Engineer: What surface of the target does the binder cover?

Analyst: A mostly helical face of a DNA-binding protein from Bacillota, where aromatic side chains lie among charged ones, along with a short loop and the chain's tail.

Engineer: The target sequence is: MMMEMELSVQKAKENNIDIEECYKKVDDFFRKHGVKKIGKGIYKGNKKDFDTFMKAQWDLPTTAWFLKIVDNWYFRYEGDTIEYREDALKSYYEVEARYADFVW

The starting binder, a nanobody, is: QVQLVESGGGLVQPGGSLRLSCAASGFKSVYSRMNWVRQPPGKGLEWVSGIRLIPDSTTYADSVEGRFTIIRDNDKKMVYLQMTSLKTEDTAVYYCARETERSDDIDNRELLVEGQGTQVTVSS

Structure prediction before any mutation:
């Protein structure tokens, strides 16, 4: 499992958001769950970390900052290449559109 | 406007089974998790299980994993907790709870307990 996240310096400035604090929040989340950081906004785990990656995928868009400043956001399963990675922003907006009228 | 109504509690013997129900209405977001929390006698609230409305993603406290199953029915606006292999330490008032829709951080949403709960008693 791998998550890749690129946050925009420009959008963070426009929204008065501390971009480094945002990266730190995500870093701390994955570190708390034993997931290795392999680059800035890039985290790698194995099959045991599936629930951690799913939690990140569905919780990040509901934070006060993520959708305001994210440029790129991808998930990869083990064995996947960059060509076959999931575009998580596309997935988020597809769910949003599909269930736009959903009320519990 | 939000309403959560728990039911299905009762008295069972250790090793028994019980299914709790939560009728939910009045929220607009599919991104929230619905949760079961419980309050054992003389103790604070303890998280039991959570489920996303979409997609179907479930989580469990270690103490109940493999024994309890959380289930949702979006058409009926119901969440269930199927409990099996019940133990005396599962004795509690059980509440369904929704999460707040926003947070400043991952994994930092508050749980909102809004119903009266349903009593589960596991005793010989």
């Amino acid at each position: 499992m791998m998550m890749e996240m690129e946050l925009s310096v420009q959008k963070a400035k426009e929204n008065n958001i501390d971009i480094e604090e945002c990266y730190k929040k995500v870093d701390d989340f994955f570190r708390k769950h034993g997931v290795k950081k392999i680059g800035k906004g890039i985290y790698k785990g194995n099959k045991k970390d599936f629930d951690t990656f799913m939690k990140a995928q569905w919780d990040l868009p509901t934070t006060a900052w993520f959708l305001k400043i994210v440029d790129n956001w991808y998930f990869r399963y083990e064995g996947d290449t960059i060509e076959y990675r999931e575009d998580a922003l596309k997935s988020y907006y597809e769910v949003e559109a599909r269930y736009a009228d959903f009320v519990w | 406007q939000v309403q959560l109504v728990e039911s299905g509690g009762g008295l069972v013997q250790p090793g028994g089974s019980l299914r709790l129900s939560c009728a939910a209405s009045g929220f607009k977001s599919v991104y929230s998790r619905m949760n079961w929390v419980r309050q054992p006698p003389g103790k604070g609230l303890e998280w039991v299980s959570g489920i996303r409305l979409i997609p179907d993603s479930t989580t469990y406290a270690d103490s109940v994993e493999g024994r309890f199953t959380i289930i949702r029915d979006n058409d009926k606006k119901m969440v269930y907790l199927q409990m099996t292999s019940l133990k005396t330490e599962d004795t509690a008032v059980y509440y369904c709870a929704r999460e707040t829709e926003r947070s400043d951080d991952i994994d930092n949403r508050e749980l909102l307990v809004e119903g009266q709960g349903t009593q589960v008693t596991v005793s010989s």

Analyst: Every structure and outcome here is computed, and none is measured. Numbering runs sequentially along each chain, following no antibody scheme. All swaps are in the binder, and each candidate is built from and compared with the best design so far.

Engineer: Rate Ile106Tyr as positive, negative, or null for affinity.

Analyst: Negative, the prediction says. Ile106 nestles against target Val26, Phe29 and Leu60, while the tyrosine candidate has no reliable pose. That hydrophobic patch may lack room for a large, polar-tipped ring.

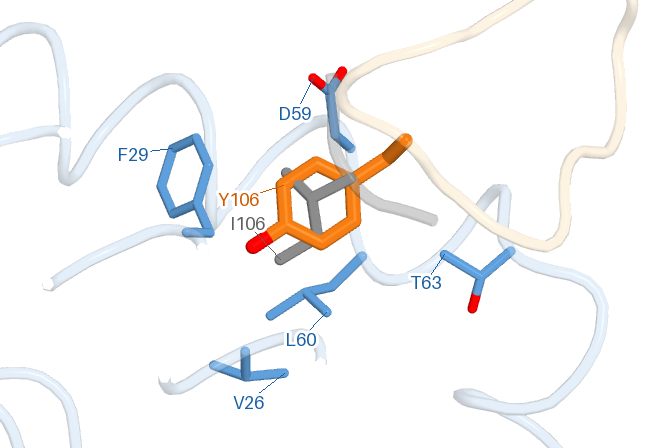
Ile106Tyr near target Val26, Phe29 and Leu60, with the old side chain gray, the new one orange and target residues blue. The close-ups each come from a single predicted structure, whose polar contacts are dashed; the text goes by what most predictions agree on, which may be fewer bonds.

Engineer: Should I expect Arg33Asn to leave binding intact, or change it?

Analyst: Expect it intact. Arg33 sits near the like charge of target Lys55, whereas asparagine touches target Trp58. Easing that repulsion brings no evident gain, so arginine stays.

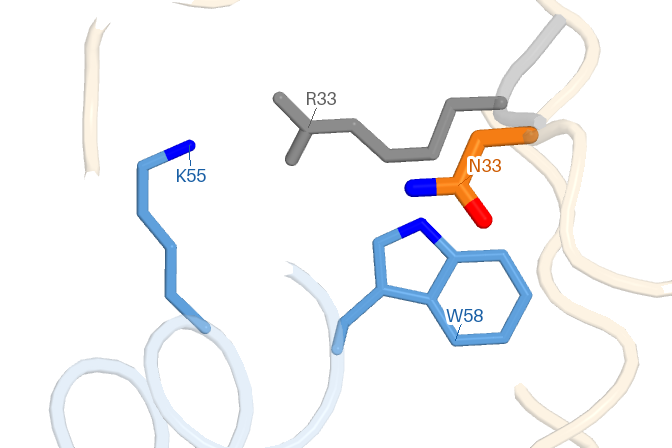
Arg33Asn beside target Lys55 and Trp58.

Engineer: How do Val30Ile and Ile54Leu together affect the bound state?

Analyst: It is predicted to be unaltered. Position 30 keeps target Tyr99 and Phe102, and position 54 shifts from target Tyr99 to Val95. The hydrophobic exchanges seem tolerated together, but neither is kept.

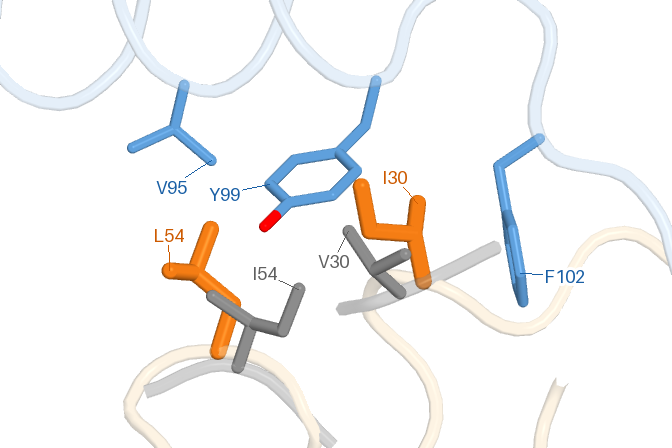
Val30Ile and Ile54Leu with target Val95, Tyr99 and Phe102.

Engineer: How would you rate Asp104Met for affinity?

Analyst: Strongly positive in the model, making this the best design so far. Aspartate forms only backbone hydrogen bonds, to target Lys25 and Trp65. Methionine keeps the latter and lies against that tryptophan, while binder Asp105 gains a salt bridge to target Lys25. A flexible, nonpolar chain probably suits the aromatic surface better than a charge.

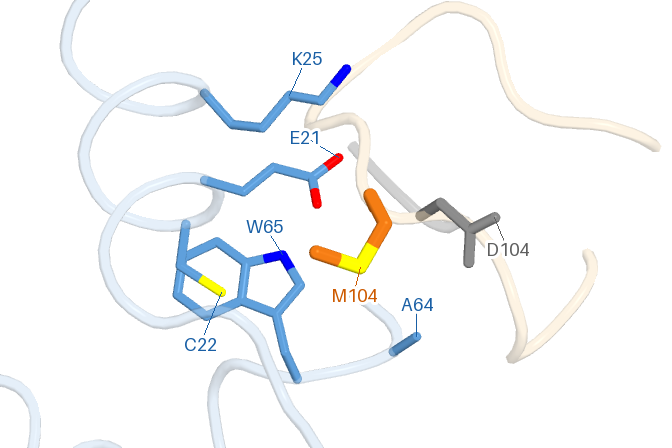
Asp104Met beside target Lys25, Ala64 and Trp65.

Engineer: Should Ser29Phe with Leu53Tyr change binding?

Analyst: Yes, it is predicted to be far worse. Ser29 touches target Thr62 and Leu53 touches target Phe102, but with both rings the binder cannot be placed confidently. Crowding is plausible, though neither swap can be singled out.

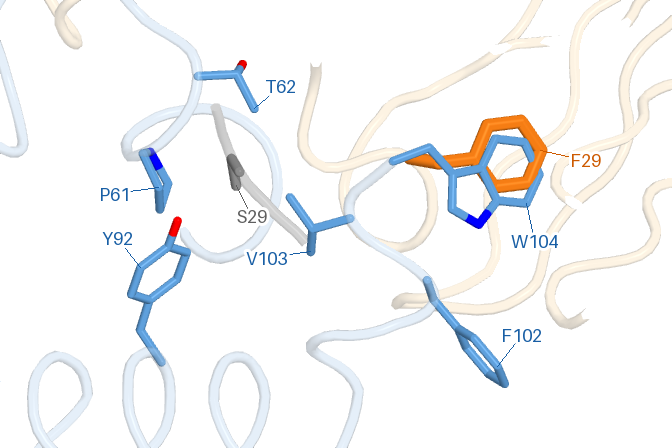
Ser29Phe, laid onto the earlier design's pose, near target Thr62, Phe102 and Trp104.

Engineer: What does Glu99Arg do to the bound state?

Analyst: The modelled complex is greatly destabilised, with no dependable pose. Glu99 has no steady target contact, so contacts don't explain the loss.

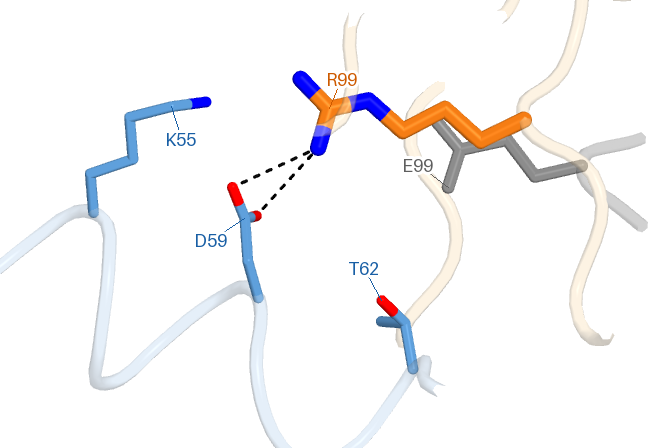
Glu99Arg with target Lys55, Asp59 and Thr62.

Engineer: Rate Asp107Glu plus Arg109Lys for affinity.

Analyst: Positive, by prediction, and both carry forward. Glu107 keeps the salt bridge to target Lys32, adding contact with target Phe29 and a hydrogen bond to His33. Lys109 still holds target Thr62 but loses arginine's bonds to the target backbone. Glutamate's longer reach may help, though the pair shares the credit.

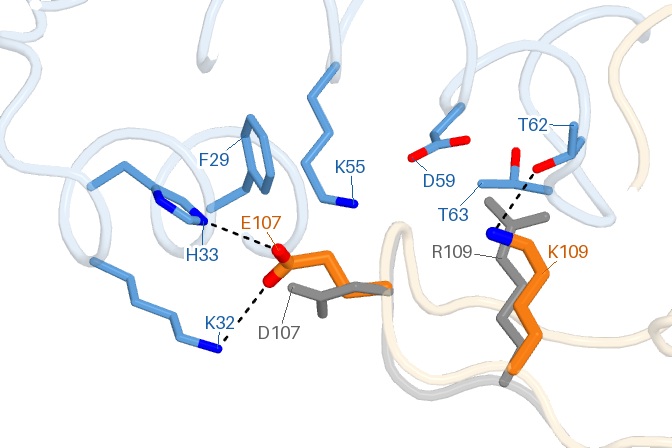
Asp107Glu and Arg109Lys with target Phe29, Lys32, His33 and Thr62.

Engineer: Would Val30Ile with Arg52Phe leave binding intact?

Analyst: No, expect a large change for the worse. Position 30 moves from target Tyr92 and Glu96 to Tyr99 and Phe102. Position 52 trades its salt bridge with target Asp59 for contact with Trp58. The lost charge pair is the likelier cause, since Ile30 is tolerated in an earlier pairing.

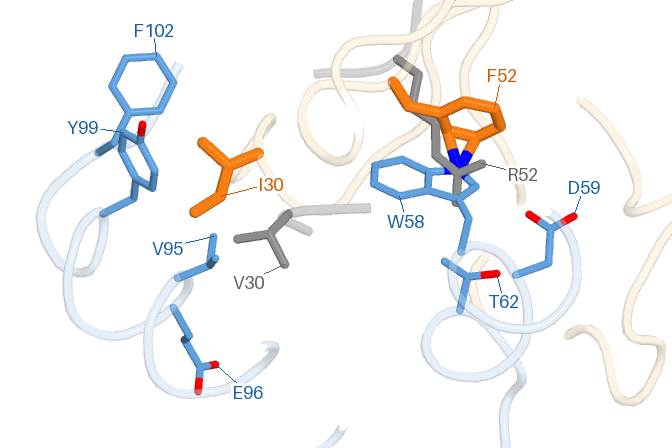
Val30Ile and Arg52Phe with target Trp58, Asp59, Tyr99 and Phe102.

Engineer: How would you characterise the impact of Phe27Val?

Analyst: The computed bound state is essentially unaltered, and Phe27 stays. Valine loses the ring's contact with target Trp104 but retains the backbone hydrogen bond to it, suggesting the ring is dispensable.

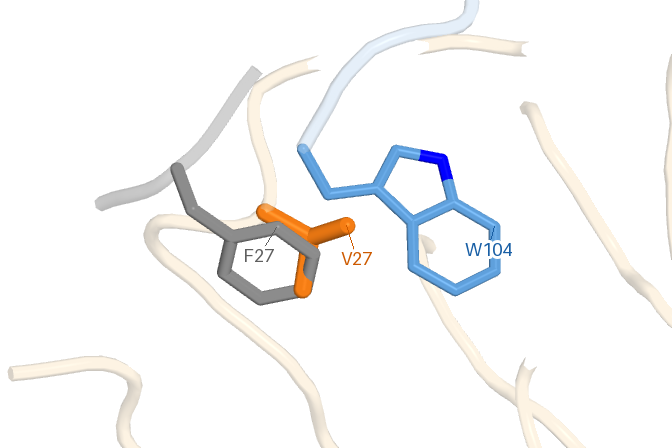
Phe27Val beside target Trp104.

Engineer: Is Lys109Tyr positive, negative, or null?

Analyst: Strongly negative for predicted affinity. Lys109 rests on target Thr62 and hydrogen-bonds to it, while tyrosine yields no trustworthy pose. This spot may need a flexible, positive chain such as lysine or arginine.

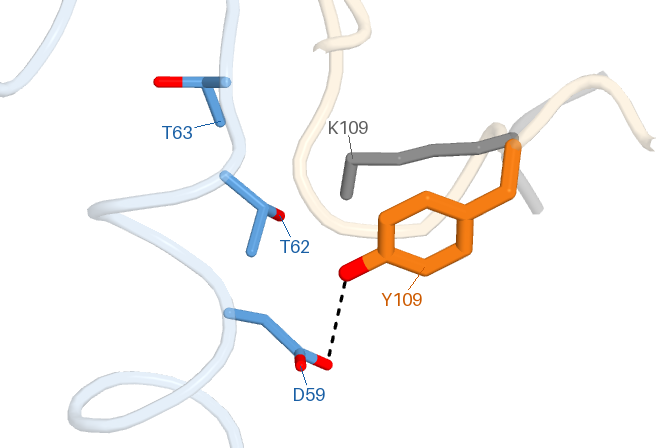
Lys109Tyr near target Asp59, Thr62 and Thr63.

Engineer: Should I expect Arg52Tyr to change binding?

Analyst: Expect a change for the worse. The salt bridge to target Asp59 becomes a hydrogen bond, and binder Arg33 loses its own bridge to that aspartate. A neutral donor seems a poor substitute for positive charge.

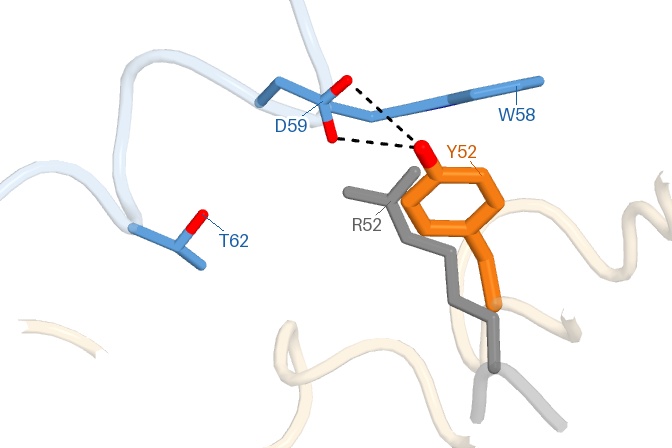
Arg52Tyr beside target Trp58 and Asp59.

Engineer: How does Met104Asp affect the bound state?

Analyst: It is destabilised in the model. Aspartate makes backbone hydrogen bonds to target Lys25 and Trp65 but gives up methionine's packing against both, which supports the value of nonpolar contact here.

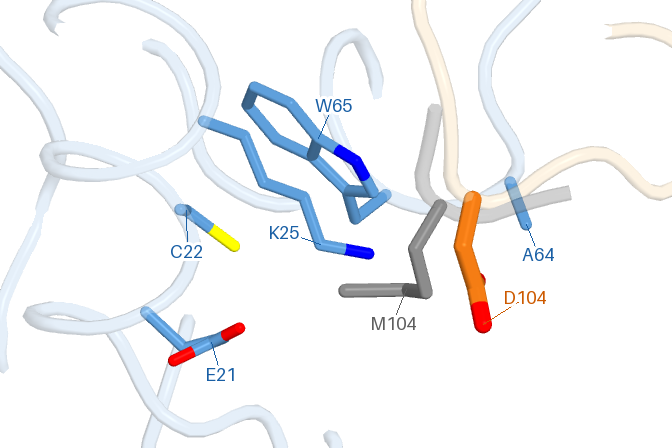
Met104Asp beside target Lys25 and Trp65.

Engineer: Rate Arg102Lys together with Glu107Tyr.

Analyst: Strongly negative, as computed. Either residue at 102 only grazes target Ala64. Tyr107 keeps the hydrogen bond to target His33 but loses the salt bridge to Lys32, and binder Arg33 and Asp105 lose their bridges too. Lost charge pairing is a plausible cause, though neither swap is isolated.

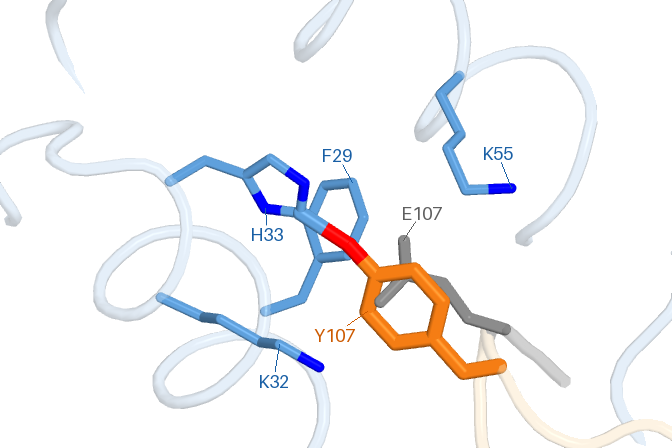
Glu107Tyr with target Phe29, Lys32, His33 and Lys55.

Engineer: Does binding stay intact with Arg52His and Glu107Asp?

Analyst: It is predicted to worsen. His52 touches target Trp58 without bridging to Asp59. The shorter Asp107 still pairs with target Lys32 but no longer reaches His33 or Lys55. Either loss could contribute.

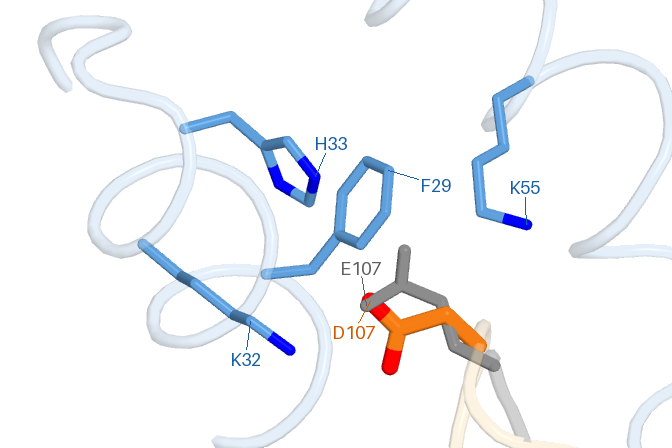
Glu107Asp with target Lys32, His33 and Lys55.

Engineer: What impact do Phe27Leu and Tyr31Asn have on the bound state?

Analyst: Little or none is predicted, and neither is kept. Leu27 preserves the contacts with target Trp104. Tyr31 lies against target Trp58, Pro61 and Tyr92, whereas asparagine merely brushes Trp58. The contacts don't explain why that costs so little.

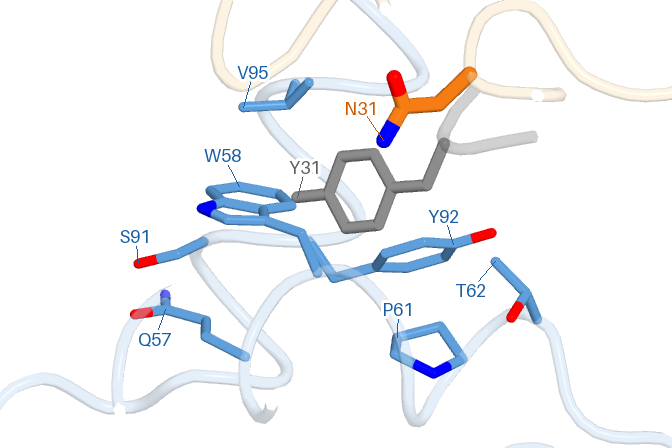
Tyr31Asn near target Trp58, Pro61 and Tyr92.

Engineer: How does Lys28Asn rate for affinity?

Analyst: Null, by prediction, so lysine stays. Asparagine largely loses contact with target Glu96 and drops a backbone hydrogen bond to target Trp104. Binder Ser29 gains bonds to target Phe102 and Trp104, perhaps compensating.

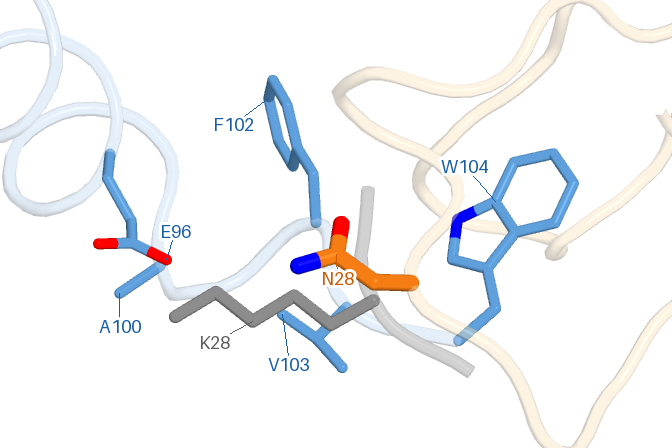
Lys28Asn near target Glu96, Phe102 and Trp104.

Engineer: Would Val30Gln with Arg52Ile preserve binding, or change it?

Analyst: Expect it to be much worse. Val30 rests against target Tyr92 and Glu96, while glutamine only skims the surface. Ile52 loses the bridge to target Asp59 and finds no steady partner. That fits the other swaps at 52, though glutamine may add to the damage.

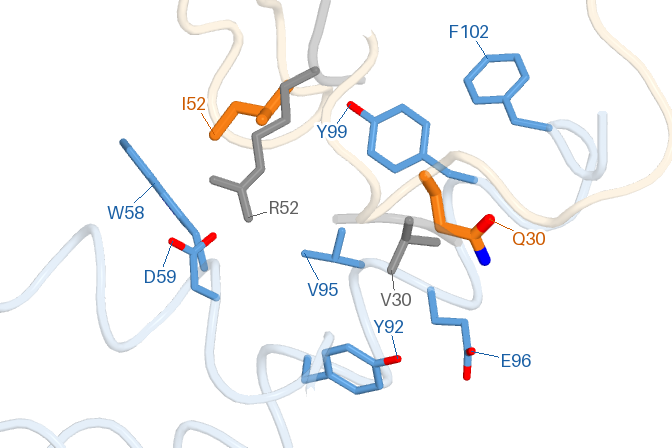
Val30Gln and Arg52Ile with target Asp59, Tyr92 and Glu96.

Engineer: How would you characterise Tyr31Phe?

Analyst: The modelled bound state is stabilised, giving a new best design so far. The ring keeps target Trp58 and Tyr92 and exchanges Pro61 for Val95 and Glu96, while binder Val30 gains target Val103. Shedding the hydroxyl may let the ring settle better, although the tolerance of asparagine suggests packing is only part of the explanation.

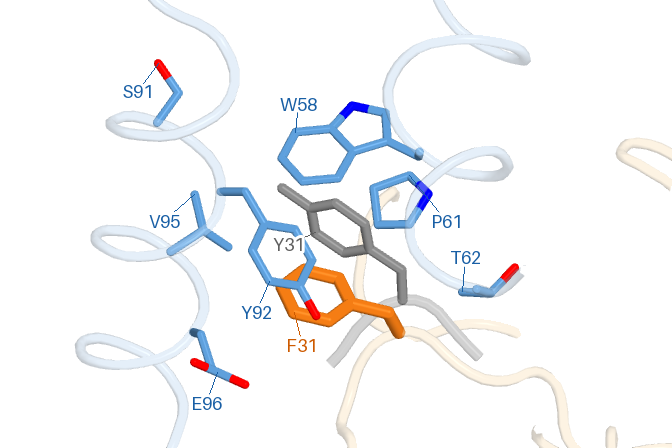
Tyr31Phe among target Trp58, Tyr92, Val95 and Glu96.

Engineer: Rate Pro55Ala for affinity.

Analyst: Negative, in the prediction. Both residues touch target Trp58, but with alanine, binder Arg52 loses its bond to that residue's backbone and binder Ile54 leaves target Val95. Proline's rigidity may hold its neighbours in place.

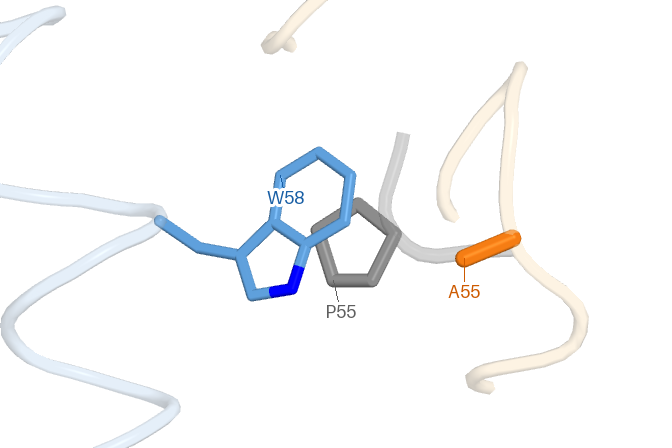
Pro55Ala beside target Trp58.

Engineer: Which design ranks best overall?

Analyst: The one carrying Tyr31Phe, Asp104Met, Asp107Glu and Arg109Lys. It is predicted to bind far better than the start, with a confidently modelled interface.

Its sequence is: QVQLVESGGGLVQPGGSLRLSCAASGFKSVFSRMNWVRQPPGKGLEWVSGIRLIPDSTTYADSVEGRFTIIRDNDKKMVYLQMTSLKTEDTAVYYCARETERSMDIENKELLVEGQGTQVTVSS

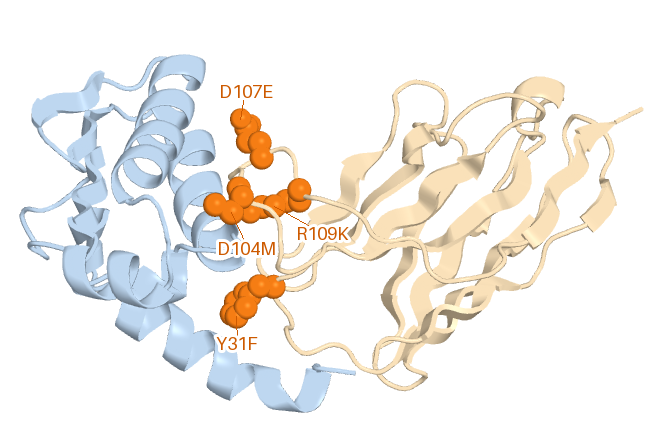
The final complex, with the target pale blue, the binder pale orange and side chains that differ from the start as orange spheres.

Engineer: What does this target want from a binder?

Analyst: The predictions favor well-fitted nonpolar contacts flanked by matching charges. The nonpolar set is binder Met104 on target Trp65, binder Ile106 on target Val26, Phe29 and Leu60, and binder Phe31 against target Trp58 and Tyr92.

For charge, they favor binder Arg52 opposite target Asp59, with binder Pro55 apparently supporting that loop. They also favor an acid at binder position 107 facing target Lys32 and a flexible base at binder position 109 beside target Thr62, best as glutamate and lysine together.

Binder positions 27, 28 and 33 look more forgiving. The predictions argue against tyrosine at 106 or 109, aromatic rings at 29 and 53 together, neutral residues at 52, and arginine in place of binder Glu99.